# Reading an antibody interface on phosphoglycerate mutase family 5

A tyrosine on a helix marks this site on the target, a Streptococcus protein annotated as phosphoglycerate mutase family 5. The binder is an antibody Fv. All structures and outcomes here come from computational prediction, not from measurement.

Target: MQATPALREWNLGKLEGAKISTISAIYPQQMDAFRHNLARFQNEIFDAESVYETTKRTCDFIKSLKGKELDTVLIVGHGANLTASIRTLLGYETGELRKNGGLDNASVTILTTDDFEHYHLDTWNDTSYMED

Starting antibody: VH: DVQLVESGGGLVQPGGSRKLSCAASGFKISNYNTHWVRQAPEMGLEWVAYIRNSDDVTYYGDTVKGRFTISRDNPKNTLFLQMTSLRSEDTAMYYCARQGRPYVFYGNALGYWGQGTSVTVSS VL: NIMLTQSPSSLAVSAGERVTMSCKSTQSVLDPGFNQNALAWYQQKPGQSPKLLIYWASDRDSGVPDRFTGSGSGTDFTLTINSVQPEDLAVYYCHQNLDGRTFGGGTKLEIK

Here is the predicted structure of the unmutated complex.
Amino acid sequence: MQATPALREWNLGKLEGAKISTISAIYPQQMDAFRHNLARFQNEIFDAESVYETTKRTCDFIKSLKGKELDTVLIVGHGANLTASIRTLLGYETGELRKNGGLDNASVTILTTDDFEHYHLDTWNDTSYMED
Amino acid sequence: DVQLVESGGGLVQPGGSRKLSCAASGFKISNYNTHWVRQAPEMGLEWVAYIRNSDDVTYYGDTVKGRFTISRDNPKNTLFLQMTSLRSEDTAMYYCARQGRPYVFYGNALGYWGQGTSVTVSS
Amino acid sequence: NIMLTQSPSSLAVSAGERVTMSCKSTQSVLDPGFNQNALAWYQQKPGQSPKLLIYWASDRDSGVPDRFTGSGSGTDFTLTINSVQPEDLAVYYCHQNLDGRTFGGGTKLEIK
Repeated sequence: MQATPALREWNLGKLEGAKISTISAIYPQQMDAFRHNLARFQNEIFDAESVYETTKRTCDFIKSLKGKELDTVLIVGHGANLTASIRTLLGYETGELRKNGGLDNASVTILTTDDFEHYHLDTWNDTSYMED
Repeated sequence: DVQLVESGGGLVQPGGSRKLSCAASGFKISNYNTHWVRQAPEMGLEWVAYIRNSDDVTYYGDTVKGRFTISRDNPKNTLFLQMTSLRSEDTAMYYCARQGRPYVFYGNALGYWGQGTSVTVSS
Repeated sequence: NIMLTQSPSSLAVSAGERVTMSCKSTQSVLDPGFNQNALAWYQQKPGQSPKLLIYWASDRDSGVPDRFTGSGSGTDFTLTINSVQPEDLAVYYCHQNLDGRTFGGGTKLEIK
């Protein structure tokens, strides 16, 4: 089991701990962008990590596993980061990274790849294993 | 050699239907987002649709949404455009194109294009 | 949708001359997912399919001569041909794919 700072949660800056109603009143268009269309999200307003910074560190880590002769890898991380990063690997456009919500806590997502560059989605956001 | 070859165009009456095909070679269509782009006679280019390689989610331009369906057959390495409720405004050359991958090829640009197939909607 | 306006709509120059054409967007096309401007330039010669010239506003596609230069950021973009050749006769289109996917109306280049 290895830990890496590349898998840390998205640093949301001033959005962390803030009252959602207050932030939404001050920056309604930016909160809509963050929730639904990251192509319009201006992270600098909040001193937050950009979409690029967040996804690049996670995707670079995943790509670094190439050549280690691994067959199956379990990656444990945080919902906001992994949602954007996995969808980036899957070829989503920036504006689609948060479409239809993100990953639930304790969910399982399975990707397959032959080359660590092209990824295919097998399972998204599966919580069915918890239904006993 | 990356190659895209469109077929299935022709003359069709308004309200009619037509299915276009794009045969891909030199790459696996399942690894790349693929698009249809059209060009009316003596006009500019208009994006029509694309299908995402990883999960087959589809996107459409506003002028064709609800009437056209993009799909593909990965084993046959072929992209399709099913067109219905055709209008005279749909008369165009239809191109298929392959999108790049942002950190590897061409960003999100369309690096490879077919020769096109012509669709004419006329009574 | 982000709209693109190209100017001029057409121009004619002599071989060897420098050509500059403009593409302006109604909103910024900077893609925060890649920290790059999501703008491309395509060349379409008479009777041919479009061919990619420039992506990310300034990166030449493989095999594109270095006389083609893309520049600009945000909302204002330029394609420059430093020494126009006879084979550069074409319509040139800019294209954005940040939010929606739109082409400019094109700039037709003729060689006198």

That tyrosine is target Y52. Antibody residues are marked HC (heavy chain) or LC (light chain) and numbered sequentially along each chain. Each variant is built on and compared with the template, the best design so far.

## Variant 1

Problem: What happens to predicted binding with LC D31E and LC G33I?

Solution: It likely drops sharply. In CDR-L1, LC D31 hydrogen-bonds to target T94, while LC G33 lies close to target V51, Y52 and T55. Larger side chains may crowd this spot, but the variant has no reliable pose to confirm it. The template stays.

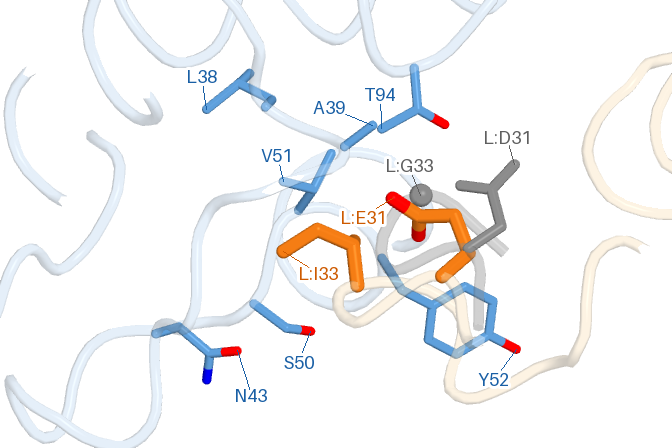
LC G33I and D31E are laid onto the earlier pose near target V51, Y52 and T94, with old side chains gray, new ones orange and target residues blue. Here and below, any dashes link polar atoms that lie close in one sampled model; the description keeps to bonds found in a majority of the models.

## Variant 2

Problem: Say whether HC S54V with LC F34R raises predicted binding.

Solution: It does. LC F34 only brushes the target, whereas arginine hydrogen-bonds to target T94 and the Y92 backbone. In CDR-H2, valine keeps the packing on target L90 but gives up serine's backbone bond. The arginine's bonds may outweigh that and other lost bonds, though neither change is isolated. This becomes the template.

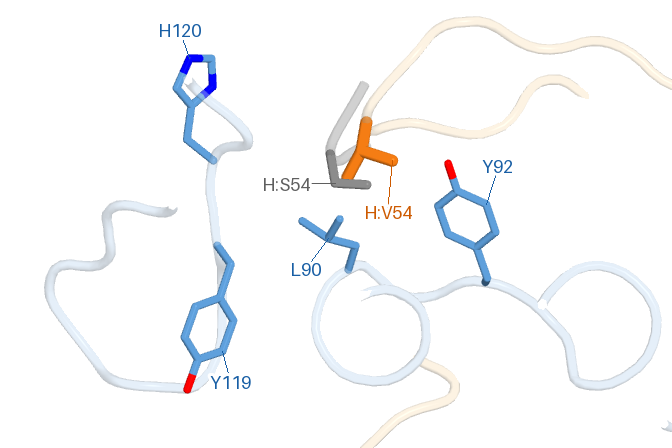
HC S54V is shown with target L90, Y92 and H120.

## Variant 3

Problem: Up, down or flat: how do HC D55E, LC P32S and LC R34F affect predicted binding?

Solution: Down, by a lot. In the template, HC D55 bonds to target Y92, LC P32 packs on target A39 and T94, and LC R34 makes hydrogen bonds that phenylalanine's ring cannot. No dependable pose emerges to show which contacts survive. The template stays.

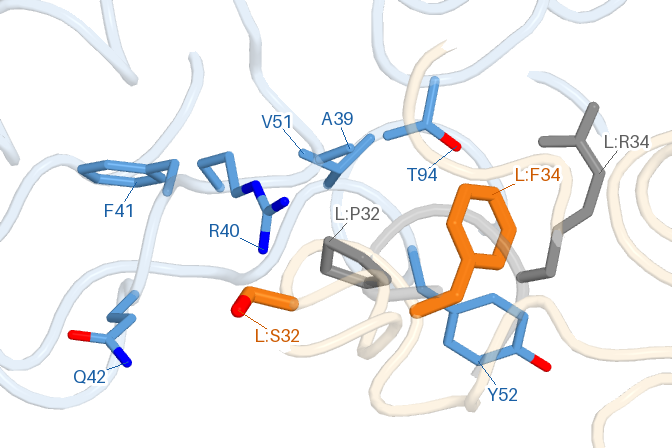
LC P32S and R34F are shown with target A39, R40, Y52 and T94.

## Variant 4

Problem: How should HC N31S, LC P32S and LC R34F rank against the template in predicted binding?

Solution: Far below it. In CDR-H1, the smaller HC S31 scarcely reaches target H118. LC S32 bonds to the target A39 backbone, and LC F34 packs on target V51, Y52 and T94. However, the antibody shifts, and CDR-H2 loses contacts with target Y92 and E96, which may be the cost. The template stays.

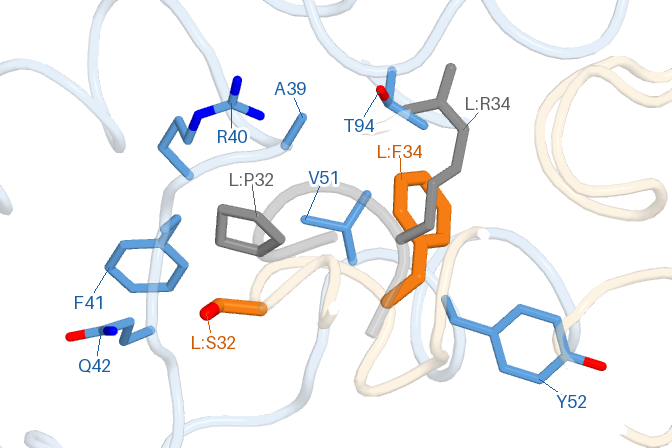
LC P32S and R34F are shown near target A39, V51 and Y52, with the old binder laid onto the new pose.

## Variant 5

Problem: What happens to predicted binding with HC D55E and LC P32S?

Solution: It likely stays put. HC E55 keeps the bond to target Y92. LC S32, which has the backbone NH that proline lacks, bonds to target A39 instead of Y52. Gains and losses elsewhere seem to cancel. Only LC R34F separates this from variant 3, so the arginine matters in this background. The template stays.

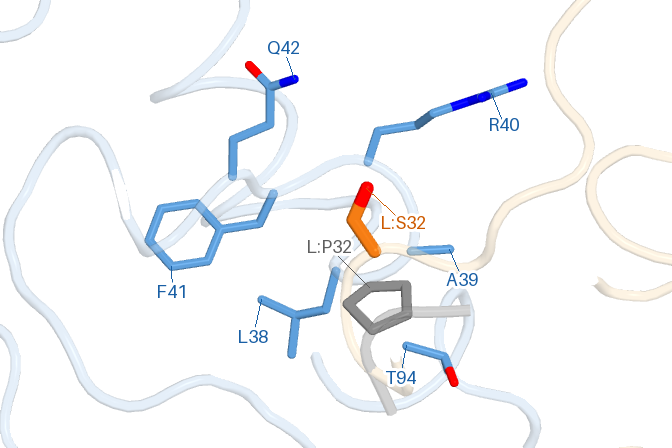
LC P32S is shown with target A39, R40 and T94.

## Variant 6

Problem: Say whether HC R52S, LC N97K and LC L98I raise predicted binding.

Solution: They don't; they lower it. HC R52 packs on target Y92 and pairs with E96, both plausibly too far for serine. In CDR-L3, LC K97 gains a salt bridge to target E93, but LC R101 loses its own. LC I98 also loosens the contact with target A39. The template stays.

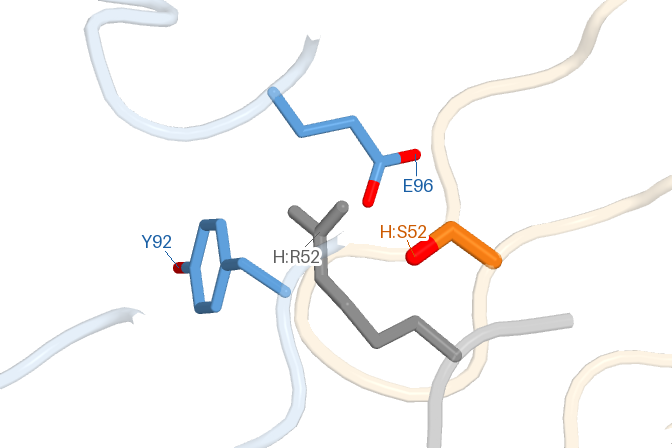
HC R52S is shown with target Y92 and E96.

## Variant 7

Problem: Up, down or flat: how do HC G100R, HC R101G and LC P32S affect predicted binding?

Solution: Up. Neither new CDR-H3 residue touches the target steadily, and HC R101's packing on target H118 disappears. The pose shifts, HC F105 packs on target T55, and LC S32 engages target A39 and R40. Moving the flexible glycine may reshape CDR-H3, though no change is isolated. This becomes the template.

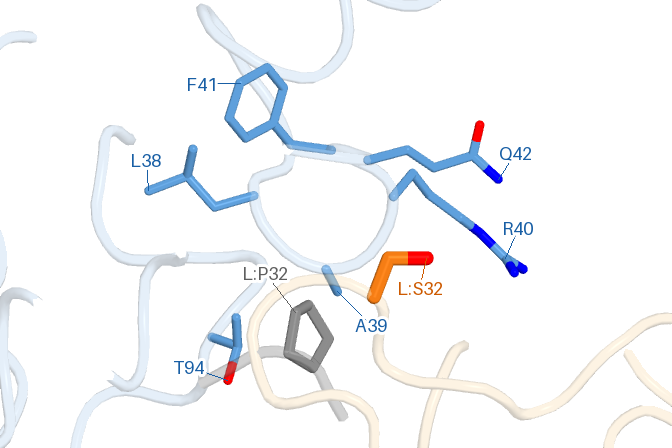
LC P32S is shown with target L38, A39 and R40.

## Variant 8

Problem: How should HC V54A, HC D55E and LC R34F rank against the template in predicted binding?

Solution: Above it. LC R34 now only packs on target Y52, while phenylalanine covers V51, Y52 and T94. HC A54 and E55 give up their positions' contacts, but HC N53 bonds to the target L90 backbone and HC Y103 packs on target K63. The ring may suit the shifted pose, since LC R34F is costly in variant 3. All three changes enter the template.

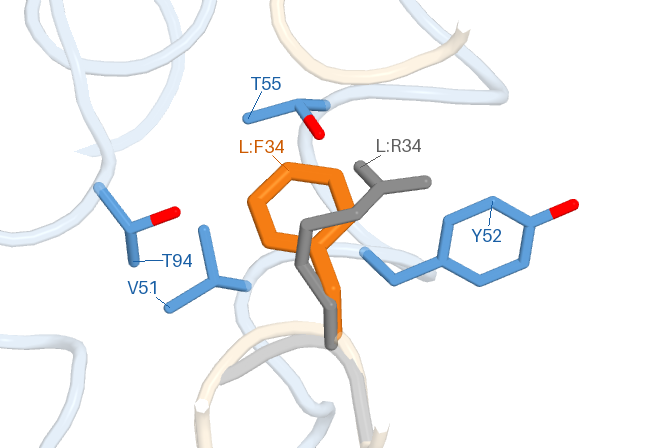
LC R34F is shown with target V51, Y52 and T94.

## Variant 9

Problem: What happens to predicted binding with HC Y59K, HC N108Q and LC L98Y?

Solution: It likely goes down. HC K59 replaces a hydrogen bond to target E96 with a salt bridge, HC Q108 remains marginal, and LC Y98 packs on target A39. LC S28 loses its backbone bond to target R40, but the contacts do not clearly explain the decline. The template stays.

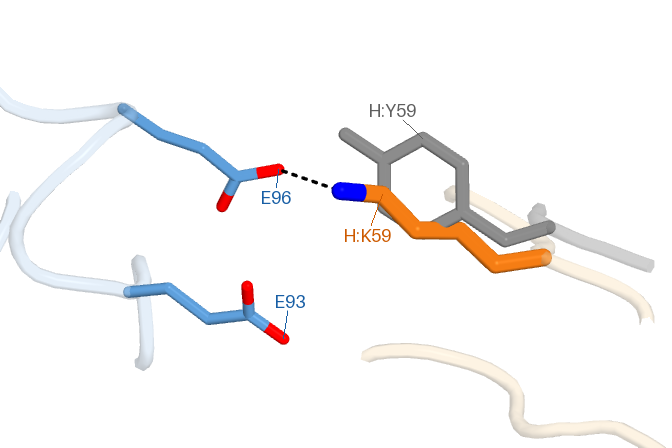
HC Y59K is shown with target E93 and E96.

## Variant 10

Problem: Say whether HC Y50H, HC F105T and LC D31S raise predicted binding.

Solution: They don't; they lower it greatly, leaving no trustworthy pose. HC Y50 only grazes the target, but HC F105 packs against target Y52, T55, K56, C59 and T88, too much surface for threonine to cover. LC D31 bonds to target T94. Losing the ring or the aspartate could be responsible. The template stays.

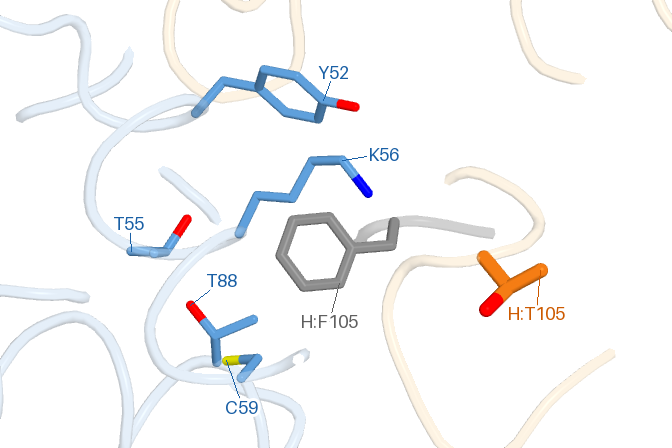
HC F105T is shown with target Y52, T55, C59 and T88.

## Variant 11

Problem: Up, down or flat: how do HC N53Y and LC G33W affect predicted binding?

Solution: Steeply down. HC Y53 spreads over target L90, G91, H118 and H120. LC W33 reaches target V51, A84, L97 and R98 but loses glycine's backbone bond to Y52. The pose shifts and CDR-H1 loses its bonds to target H118 and H120, suggesting that the added bulk displaces the antibody. The template stays.

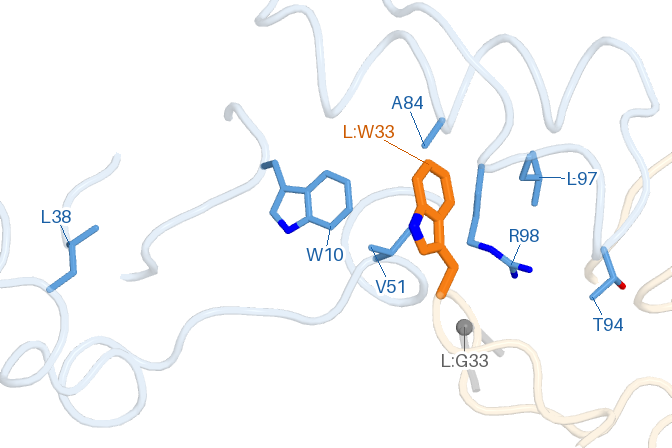
LC G33W is shown with target V51, A84, L97 and R98.

## Variant 12

Problem: How should HC F105Y and HC Y106F rank against the template in predicted binding?

Solution: About level with it. HC Y105 keeps most of the ring's packing and adds hydrogen bonds to target T55 and the K56 backbone. HC F106 lacks the hydroxyl that bonds to target E117. These effects may offset each other. The template stays.

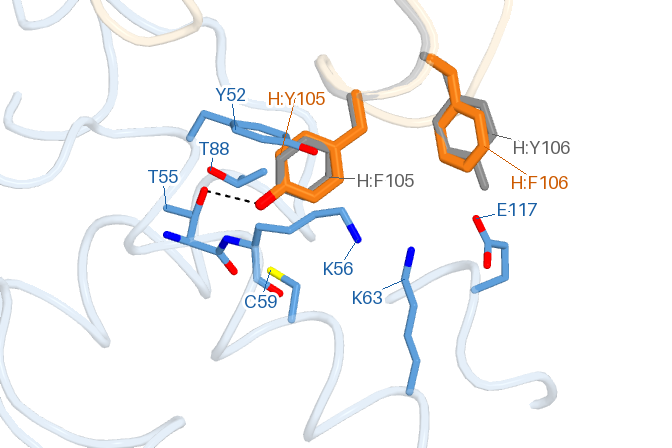
HC F105Y and Y106F are shown with target T55, K56 and E117.

## Variant 13

Problem: What happens to predicted binding with HC V57T and LC G33W?

Solution: It likely falls a long way. HC position 57 hardly touches target E96 with either residue. LC W33 keeps the backbone bond to target Y52 and adds packing, yet HC R52 loses its salt bridge and LC S28 its bond to target R40. Together with variants 1 and 11, this suggests little room at LC position 33. The template stays.

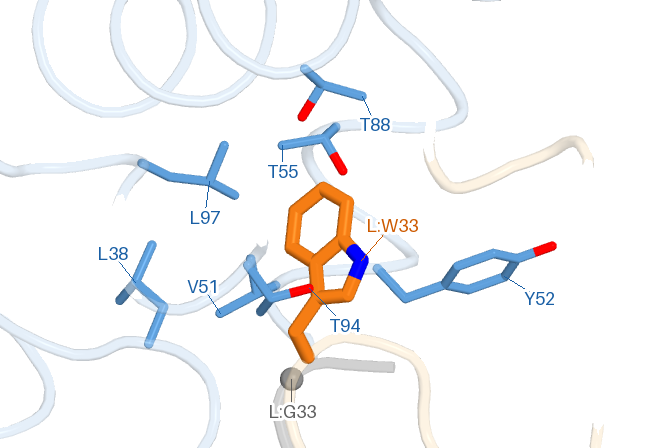
LC G33W is shown with target V51, Y52, T55 and T88.

## Variant 14

Problem: Say whether HC N31S, HC D56G and HC Y103G raise predicted binding.

Solution: They don't; it drops heavily, with no credible pose. HC Y103 bonds to target K63 and E117 and packs on T88 and L89, so glycine presumably leaves a gap. HC N31 engages target H118 and H120 and may also be missed, while HC D56 is peripheral. The template stays.

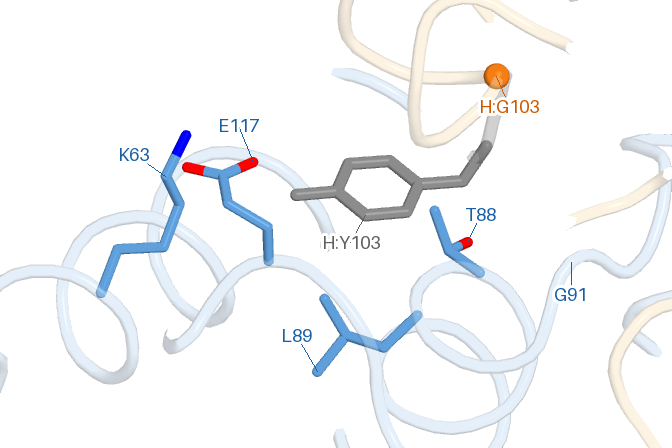
HC Y103G is shown with target K63, T88, L89 and E117.

## Variant 15

Problem: Up, down or flat: how do HC G101R, LC D61H and LC L98F affect predicted binding?

Solution: Far down. Neither HC position 101 nor LC position 61 contacts the target steadily, and LC F98 gains packing on target A39 and R40. However, HC F105 slips off target T55, and bonds to target E117 and R40 are lost. Replacing the glycine may distort CDR-H3, but its effect is not isolated. The template stays.

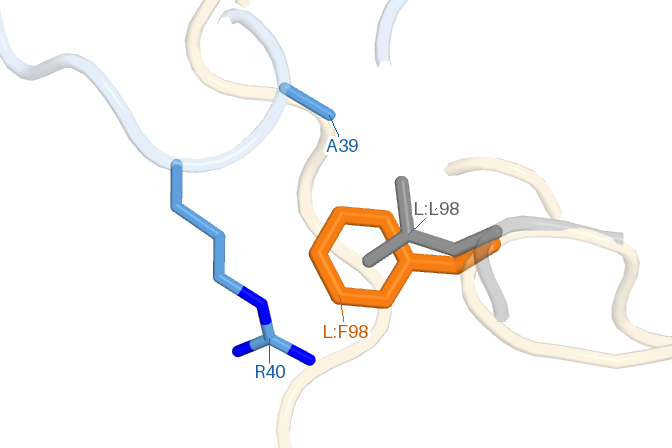
LC L98F is shown with target A39 and R40.

## What the predictions favor

Variant 8 is the best design, with a confidently modelled interface and far better predicted binding than the start. It carries HC S54A, D55E, G100R and R101G, plus LC P32S.

Final antibody: VH: DVQLVESGGGLVQPGGSRKLSCAASGFKISNYNTHWVRQAPEMGLEWVAYIRNAEDVTYYGDTVKGRFTISRDNPKNTLFLQMTSLRSEDTAMYYCARQRGPYVFYGNALGYWGQGTSVTVSS VL: NIMLTQSPSSLAVSAGERVTMSCKSTQSVLDSGFNQNALAWYQQKPGQSPKLLIYWASDRDSGVPDRFTGSGSGTDFTLTINSVQPEDLAVYYCHQNLDGRTFGGGTKLEIK

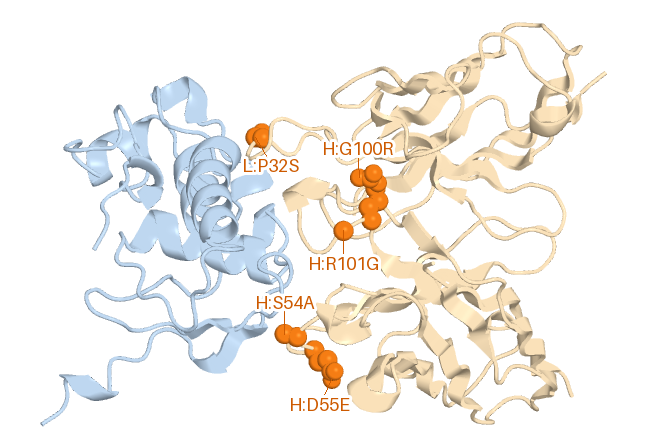
The final complex shows the target in pale blue, the binder in pale orange, and side chains that differ from the start as orange spheres.

Because the changes come in groups, single-position preferences are inferences. The predictions favor aromatic CDR-H3 residues: phenylalanine or tyrosine at HC 105 against the helix bearing target Y52, and tyrosine at HC 103 between target K63 and L89. Glycine at HC 101 may help place them.

Polar contacts surround this core. HC N31 and Y32 meet target H118 and H120, HC R52 and Y59 meet target E96, and LC R101 pairs with target E93. CDR-L1 appears to need a close fit, with LC D31 on target T94, backbone bonds from LC S32 and G33, and LC F34 on target Y52 in the final pose.

The predictions argue against bulk at LC 33, shrinking HC R52, Y103 or F105, and aromatic rings at LC 98. Added contacts tend not to help when established ones are lost.